# Mutations in a minibinder against a Leptospira ognonensis DUF3293 protein

Target, the DUF3293 domain-containing protein from Leptospira ognonensis: MADIKSYYLATNYKVAVFTLPIRIGQIHPELEALLLSYGHTQWCYLTSWNPRSQWQELETNQSRNKELLSMIEETPSYKVFPGVGESPDGDWSEESFLILGMDEKAGYRLAVKFEQNAFVCGEKGSVAKLVMTELS

Starting binder, 91 residues: SQMEDVEEVLEEVLEENGVEGVEEIVENYEAHVEEVPEERPEDIERLAERMGMTVEEAEVLIGLVLANVAILENGVDPDLFAERREERQAQ

The predicted pose of the binder on its target:
Amino acid sequence: MADIKSYYLATNYKVAVFTLPIRIGQIHPELEALLLSYGHTQWCYLTSWNPRSQWQELETNQSRNKELLSMIEETPSYKVFPGVGESPDGDWSEESFLILGMDEKAGYRLAVKFEQNAFVCGEKGSVAKLVMTELS
Amino acid sequence: SQMEDVEEVLEEVLEENGVEGVEEIVENYEAHVEEVPEERPEDIERLAERMGMTVEEAEVLIGLVLANVAILENGVDPDLFAERREERQAQ
Repeated sequence: MADIKSYYLATNYKVAVFTLPIRIGQIHPELEALLLSYGHTQWCYLTSWNPRSQWQELETNQSRNKELLSMIEETPSYKVFPGVGESPDGDWSEESFLILGMDEKAGYRLAVKFEQNAFVCGEKGSVAKLVMTELS
Repeated sequence: SQMEDVEEVLEEVLEENGVEGVEEIVENYEAHVEEVPEERPEDIERLAERMGMTVEEAEVLIGLVLANVAILENGVDPDLFAERREERQAQ
């Protein structure tokens, strides 16, 4: 359990439109440019794969992400980009979404709904931040 | 502008590699550039200062990111553009 946070901190949060991954604790120049371009100041990076960090079949994970995306799309002002959270060695990956316009509170509610132990978020001009959820 | 220079490279790279729908991709790029918020001279200056780059470099960064968005929206892999502009310089 103590190692799960270290795992999230080491993850490469890749985005299809970026050349470099988002890294917790860093400001991402391409993300800053993207936020400026769409006039957003907040963002989240979310997945619904592998609830509670328990491995699931690919088909199940894909179905869960379709549901997550459907819920994200209920807010028309959000701008969504496909991504992949990836281990440093490439041994493990989770299909994910970058969502511009989503604040931390909204991201937290979705992460809890999909039983995710953590998610990533931030604000324009600030480092990417890891948020650990409290799942019951 | 630097975003117009990025547009030219985008079009040339896509055409040289036989990508379908280049005109549509370029039109989508242009639309995205046009939608960058109206307060932009100050916002781009602030981005440049925050990132330790020149205004021109910030404009290139914005253009390259929006080019990848336009490419992705048309079902093409944005990595094609990044890889192929290096190859274009070799020709």

The site centres on the target helix running from Pro29 to Tyr38, against which binder helices 2, 3 and 4 rest. Helix 4 also reaches the target's loop residues Ala16 and Val17 and strand residues Lys79, Phe81 and Pro82.

All structures and outcomes here are computed, not measured. Each variant is made from, and compared with, the best design so far, called the baseline.

## Arg46Glu

Binder Arg46, in helix 3, has no steady target contact. Arg46Glu is predicted to leave binding about as it is, and is not kept. The glutamate forms a salt bridge with target Lys124, perhaps too exposed to water to add much.

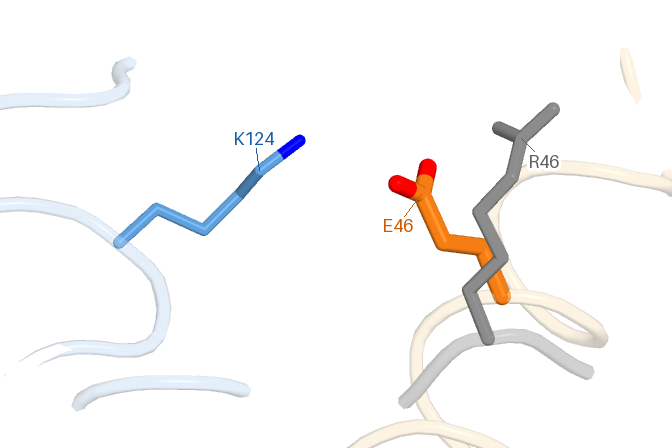
Arg46Glu beside target Lys124, with the old side chain gray, the new one orange and the target blue. Here and below, any dashes link polar atoms that lie close in one sampled model; the description keeps to bonds found in a majority of the models.

## Leu66Ile

Binder Leu66, in helix 4, rests on target Ser37. In the model, Leu66Ile is a non-event for binding, so the baseline stands. Isoleucine preserves the contact. Binder His32 gains hydrogen bonding to target Ser37 while binder Val69 leaves target Val17, changes that may offset each other.

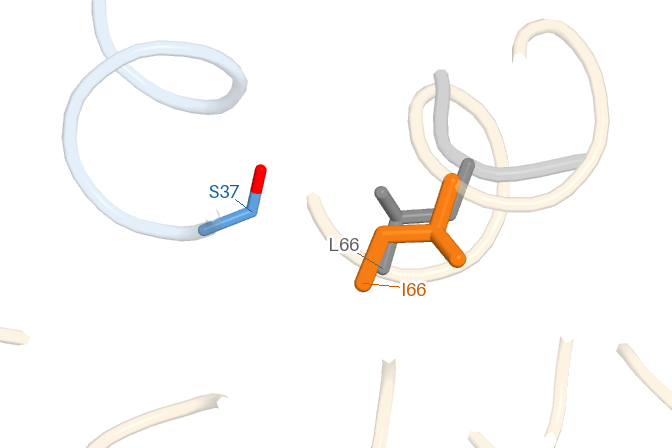
Leu66Ile beside target Ser37.

## Asp43Val

Binder Asp43, in helix 3, lies against target Leu36. Calculations indicate that Asp43Val strongly disfavors complex formation, and it is dropped. Valine makes no steady contact, the pose shifts, and binder Arg50 loses its salt bridge to target Glu32. A hydrophobic side chain seems a poor substitute here, even beside a leucine.

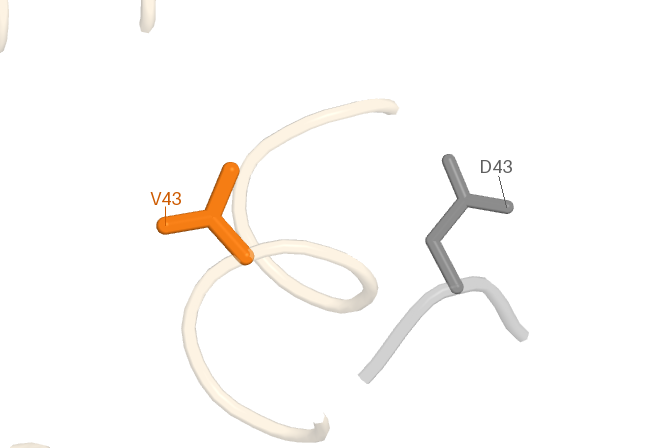
Asp43Val, with the two binders superimposed.

## Leu61Trp

Binder Leu61, in helix 4, touches target Pro29, Glu30 and Ala33. Where Leu61Trp is made, predicted affinity slips, so leucine stays. Tryptophan keeps target Pro29 and Glu30 but loses Ala33, as does binder Leu47, while binder Val65 changes partners. The large ring probably disturbs the surrounding fit.

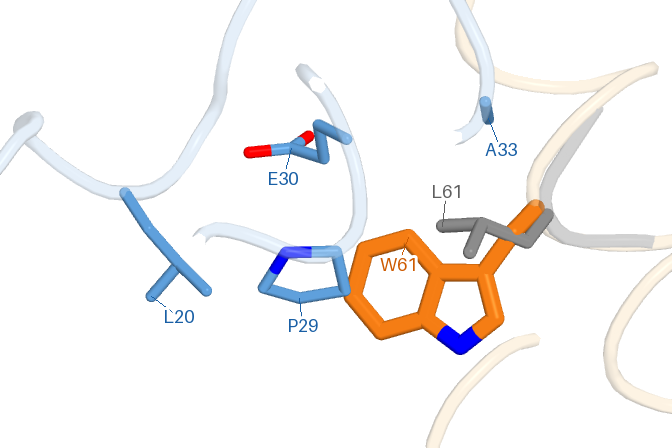
Leu61Trp among target Leu20, Pro29, Glu30 and Ala33.

## Ile62Val

Binder Ile62, in helix 4, contacts target Ala33. If Ile62Val is introduced, binding is expected to weaken, and the baseline is retained. Valine still reaches that alanine, and binder Glu42 even gains a salt bridge with target Lys124. The contacts do not explain the loss, though removing a methyl group may loosen packing.

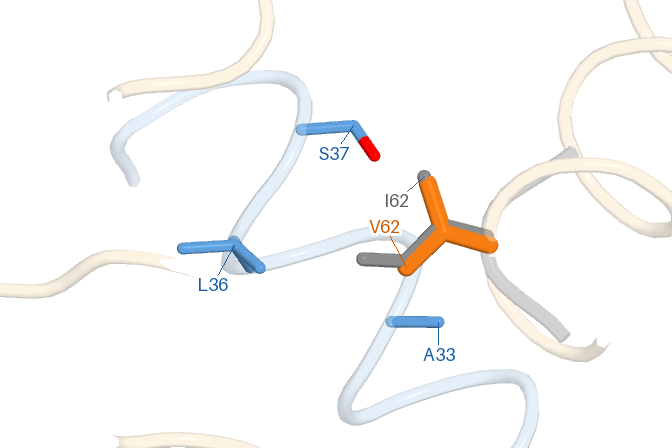
Ile62Val near target Ala33, Leu36 and Ser37.

## Met51Tyr and Val69Gln

Binder Met51, in helix 3, touches target Ile27, Pro29 and Glu32; binder Val69, in helix 4, touches target Val17 and Phe81. Computed binding strength with Met51Tyr and Val69Gln is far lower than for the baseline, and neither is kept.

Tyrosine retains methionine's partners and adds hydrogen bonds to target Glu32 and the His28 backbone. Glutamine hydrogen-bonds to target Tyr38 but loses Val17, and binder Leu72 leaves target Pro82. Placing an amide in a hydrophobic patch may be costly, but the mutations' effects cannot be separated.

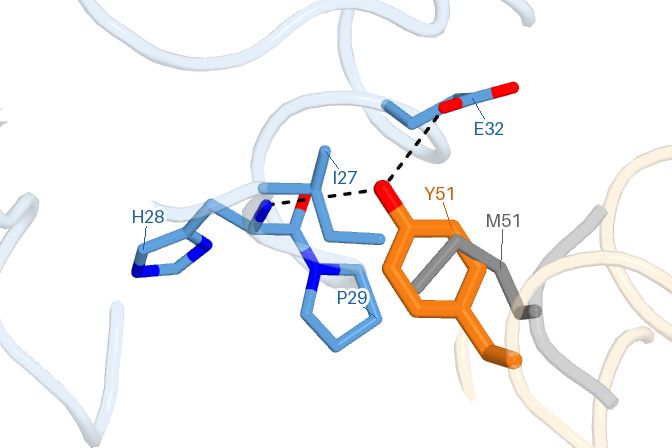
Met51Tyr with target Ile27, His28, Pro29 and Glu32.

## Met51His

Met51His replaces the same methionine against target Ile27, Pro29 and Glu32. Its predicted effect is to strengthen binding, and this variant becomes the baseline.

Histidine lies against target Ile27, His28 and Pro29 and hydrogen-bonds to Glu32. Binder Arg50 gains packing with target Ile27 and Glu32, and binder Asp43 forms a salt bridge with target Lys124, although binder Leu47 and Leu61 lose some packing. A compact polar ring plausibly suits a spot where nonpolar surface borders a carboxylate.

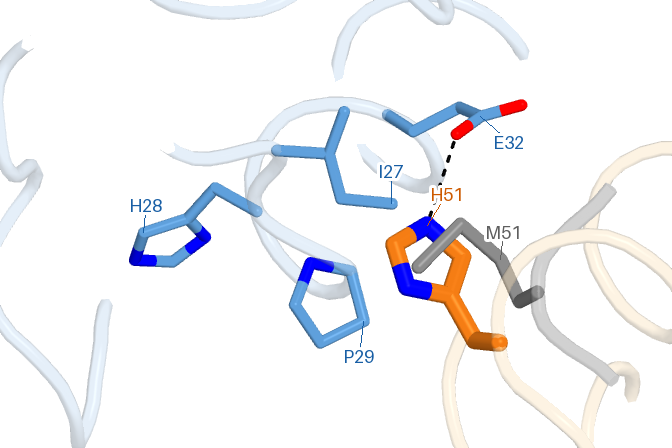
Met51His with target Ile27, His28, Pro29 and Glu32.

## Val69Tyr

Binder Val69 sits on target Val17 and Phe81. As modelled, Val69Tyr makes little difference to binding, and valine stays. Tyrosine keeps both partners and adds packing and a hydrogen bond with target Lys79, while binder Leu72 loses target Val17. There appears to be room for a ring, but no net benefit.

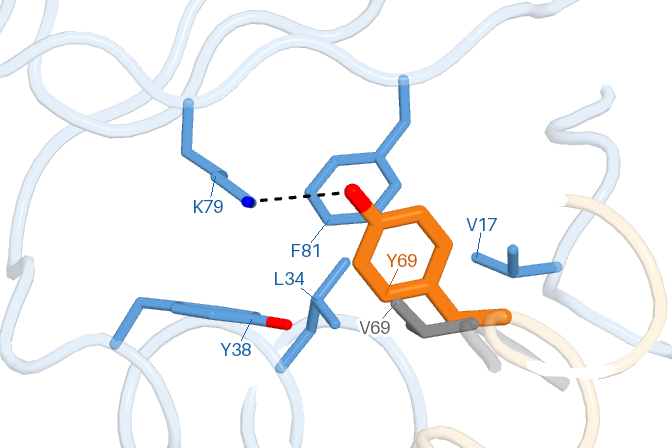
Val69Tyr among target Val17, Leu34, Tyr38, Lys79 and Phe81.

## Glu8Asp and Glu30Ile

Binder Glu8, in helix 1, and binder Glu30, in helix 2, make no steady target contact. Calculations indicate that Glu8Asp with Glu30Ile favors complex formation, and both join His51 in the baseline.

Neither new residue steadily touches the target. However, binder His32 now hydrogen-bonds to the backbone of target Ser37, which binder Pro37 no longer touches, and binder His32 and Leu66 meet target Tyr38. The benefit is probably indirect, perhaps through how helix 2 settles, and cannot be assigned to either mutation alone.

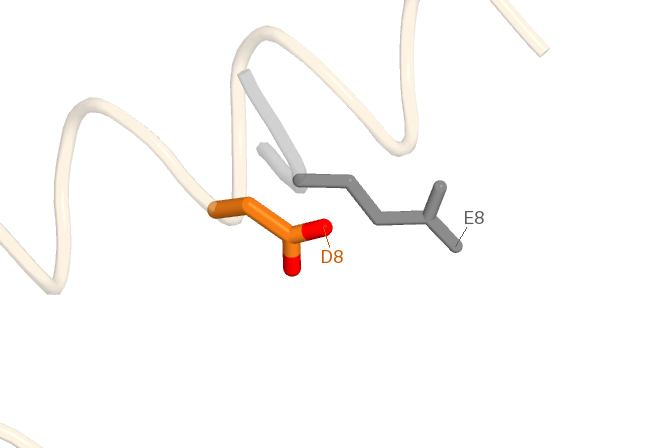
Glu8Asp in the binder.

## His51Ala

Binder His51 touches target Ile27, His28 and Pro29 and hydrogen-bonds to Glu32. With His51Ala, predicted affinity falls steeply, so histidine stays. The variant cannot be placed reliably on the target. Alanine presumably lacks the reach to cover this spot, and its side chain cannot hydrogen-bond.

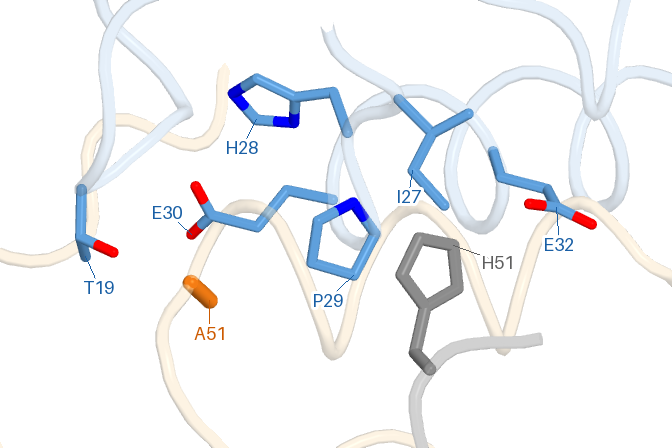
His51Ala laid onto the baseline pose, near target Ile27, His28, Pro29 and Glu32.

## Asp43Met and Ile44Met

In helix 3, binder Asp43 touches target Leu36 and pairs with Lys124, while binder Ile44 only grazes that leucine. If Asp43Met and Ile44Met are introduced, binding is expected to weaken greatly, and both are discarded. No dependable pose emerges. Losing the aspartate may be responsible, in keeping with Asp43Val, but Ile44Met could also contribute.

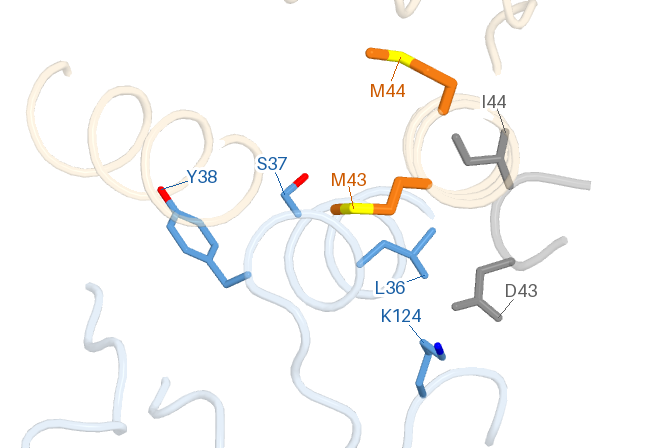
Asp43Met and Ile44Met laid onto the baseline pose, near target Leu36, Ser37, Tyr38 and Lys124.

## Leu61Ile and Asn68Arg

In helix 4, binder Leu61 touches target Pro29 and Ala33, and binder Asn68 rests on target Val17 and hydrogen-bonds to its backbone. Modelled binding with Leu61Ile and Asn68Arg is weaker than for the baseline, which stands.

Isoleucine trades leucine's partners for target Glu30. Arginine keeps asparagine's contacts and also bonds to the backbone of target Ala16. Elsewhere, binder His32 leaves target Tyr38, and binder Arg50 loses target Ile27 and its hydrogen bond to the Gly125 backbone. Poorer packing at position 61 would fit the Leu61Trp result, though neither mutation is isolated.

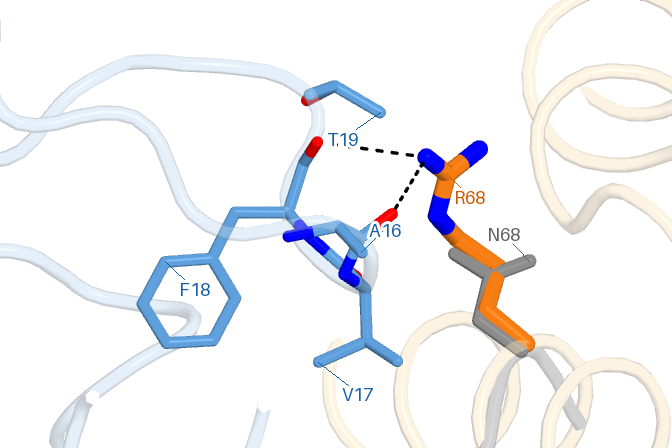
Asn68Arg beside target Ala16, Val17, Phe18 and Thr19.

## His51Gln and Val69Phe

Binder His51 spans target Ile27 to Pro29 and bonds to Glu32, while binder Val69 meets target Val17 and Phe81. Together, His51Gln and Val69Phe are predicted to weaken binding sharply, and are dropped.

Glutamine keeps only target Pro29, and binder Arg50 again loses contacts. Phenylalanine additionally reaches target Lys79, whose salt bridge with binder Glu73 disappears. Since tyrosine is tolerated at position 69, losing histidine seems the likelier cause, though this is unproven.

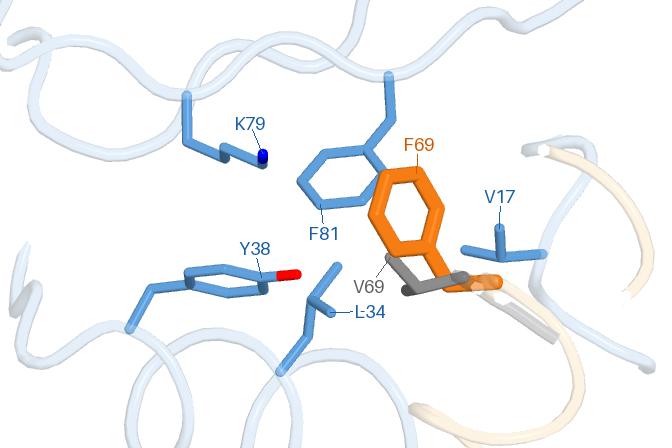
Val69Phe among target Val17, Leu34, Tyr38, Lys79 and Phe81.

## Val69Met and Pro78Tyr

Binder Val69 contacts target Val17 and Phe81, and binder Pro78, in helix 5, just brushes target Ala16. By the model's account, Val69Met with Pro78Tyr is a large loss for binding, so neither is adopted. Without a reliable pose, contacts offer no explanation. Proline restricts the backbone, so replacing it might alter the binder's shape.

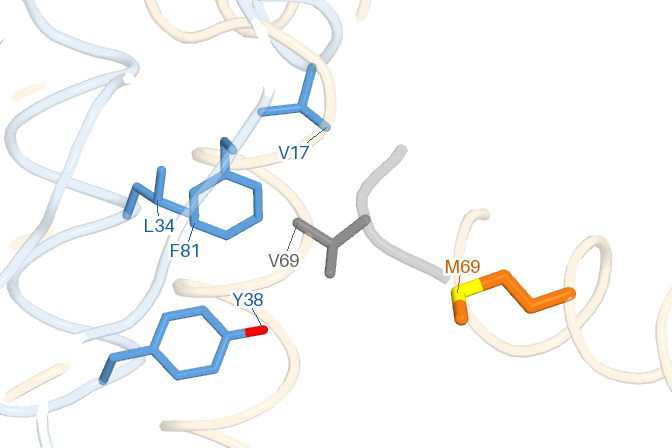
Val69Met laid onto the baseline pose, near target Val17, Leu34, Tyr38 and Phe81.

## Arg46Gln and Val65Ala

Binder Arg46 now grazes target Glu32, and binder Val65, in helix 4, lies on target Glu30 and Leu34. Calculations indicate that Arg46Gln with Val65Ala disfavors complex formation, and the baseline holds.

Glutamine has no steady contact, alanine keeps only target Leu34, and binder Val69 leaves target Val17. Given the neutral Arg46Glu result on the starting design, reduced packing at position 65 is the more plausible cause.

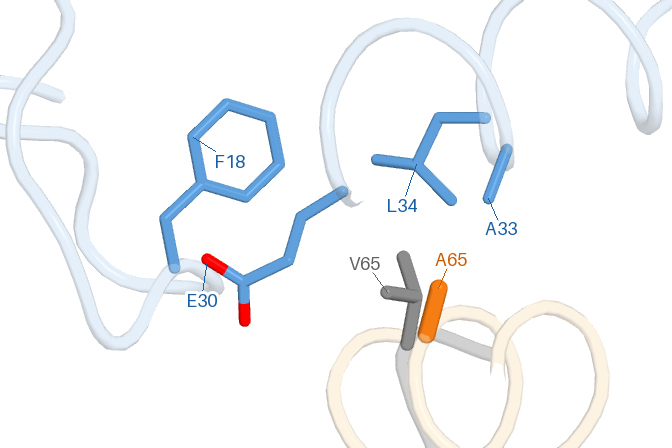
Val65Ala near target Phe18, Glu30, Ala33 and Leu34.

## Pro78Asp

Binder Pro78 makes only glancing contact with target Ala16. Where Pro78Asp is made, computed affinity drops sharply, so proline stays. Aspartate has no steady contact, and the binder adopts a different pose. So light a contact hardly explains the loss, suggesting a structural role for proline.

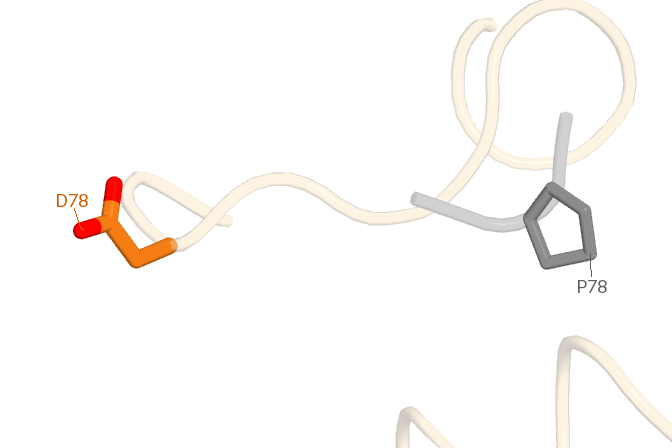
Pro78Asp, with the two binders superimposed.

## The design carrying Glu8Asp, Glu30Ile and Met51His

The best design overall has a confidently modelled interface and is predicted to bind better than the start.

Its sequence: SQMEDVEDVLEEVLEENGVEGVEEIVENYIAHVEEVPEERPEDIERLAERHGMTVEEAEVLIGLVLANVAILENGVDPDLFAERREERQAQ

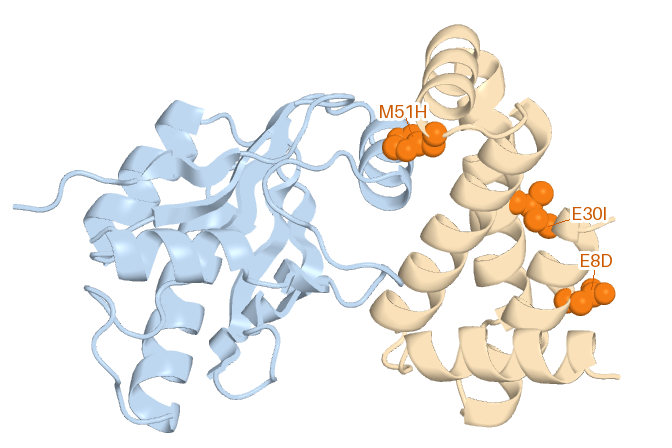
The whole final complex, with the target pale blue, the binder pale orange and the mutated side chains as orange spheres.

## What this target wants from a binder

The predictions favor medium-sized aliphatic side chains over the target helix, at binder Leu47, Leu61, Ile62, Val65 and Leu66. Binder Val69 and Leu72 extend this surface toward target Val17, Phe81 and Pro82. Isoleucine at 66 and tyrosine at 69 are tolerated without gain.

Around this core, they favor well-placed polar groups. Histidine at binder position 51, packing beside target Pro29 and bonding to Glu32, is the only improvement traced to a single mutation. Binder Asp43, Arg50 and Glu73 complement the charges of target Lys124, Glu32 and Lys79, while binder His32 and Asn68 hydrogen-bond to the target backbone. Binder Asp8 and Ile30 are favored as a pair, apparently acting indirectly.

The predictions argue against hydrophobic replacements at binder position 43, alanine at 51, a bulky ring at 61, smaller side chains at 62 and probably 65, and replacing Pro78. An added hydrogen bond or salt bridge does not by itself signal better predicted binding, especially when nearby packing is lost.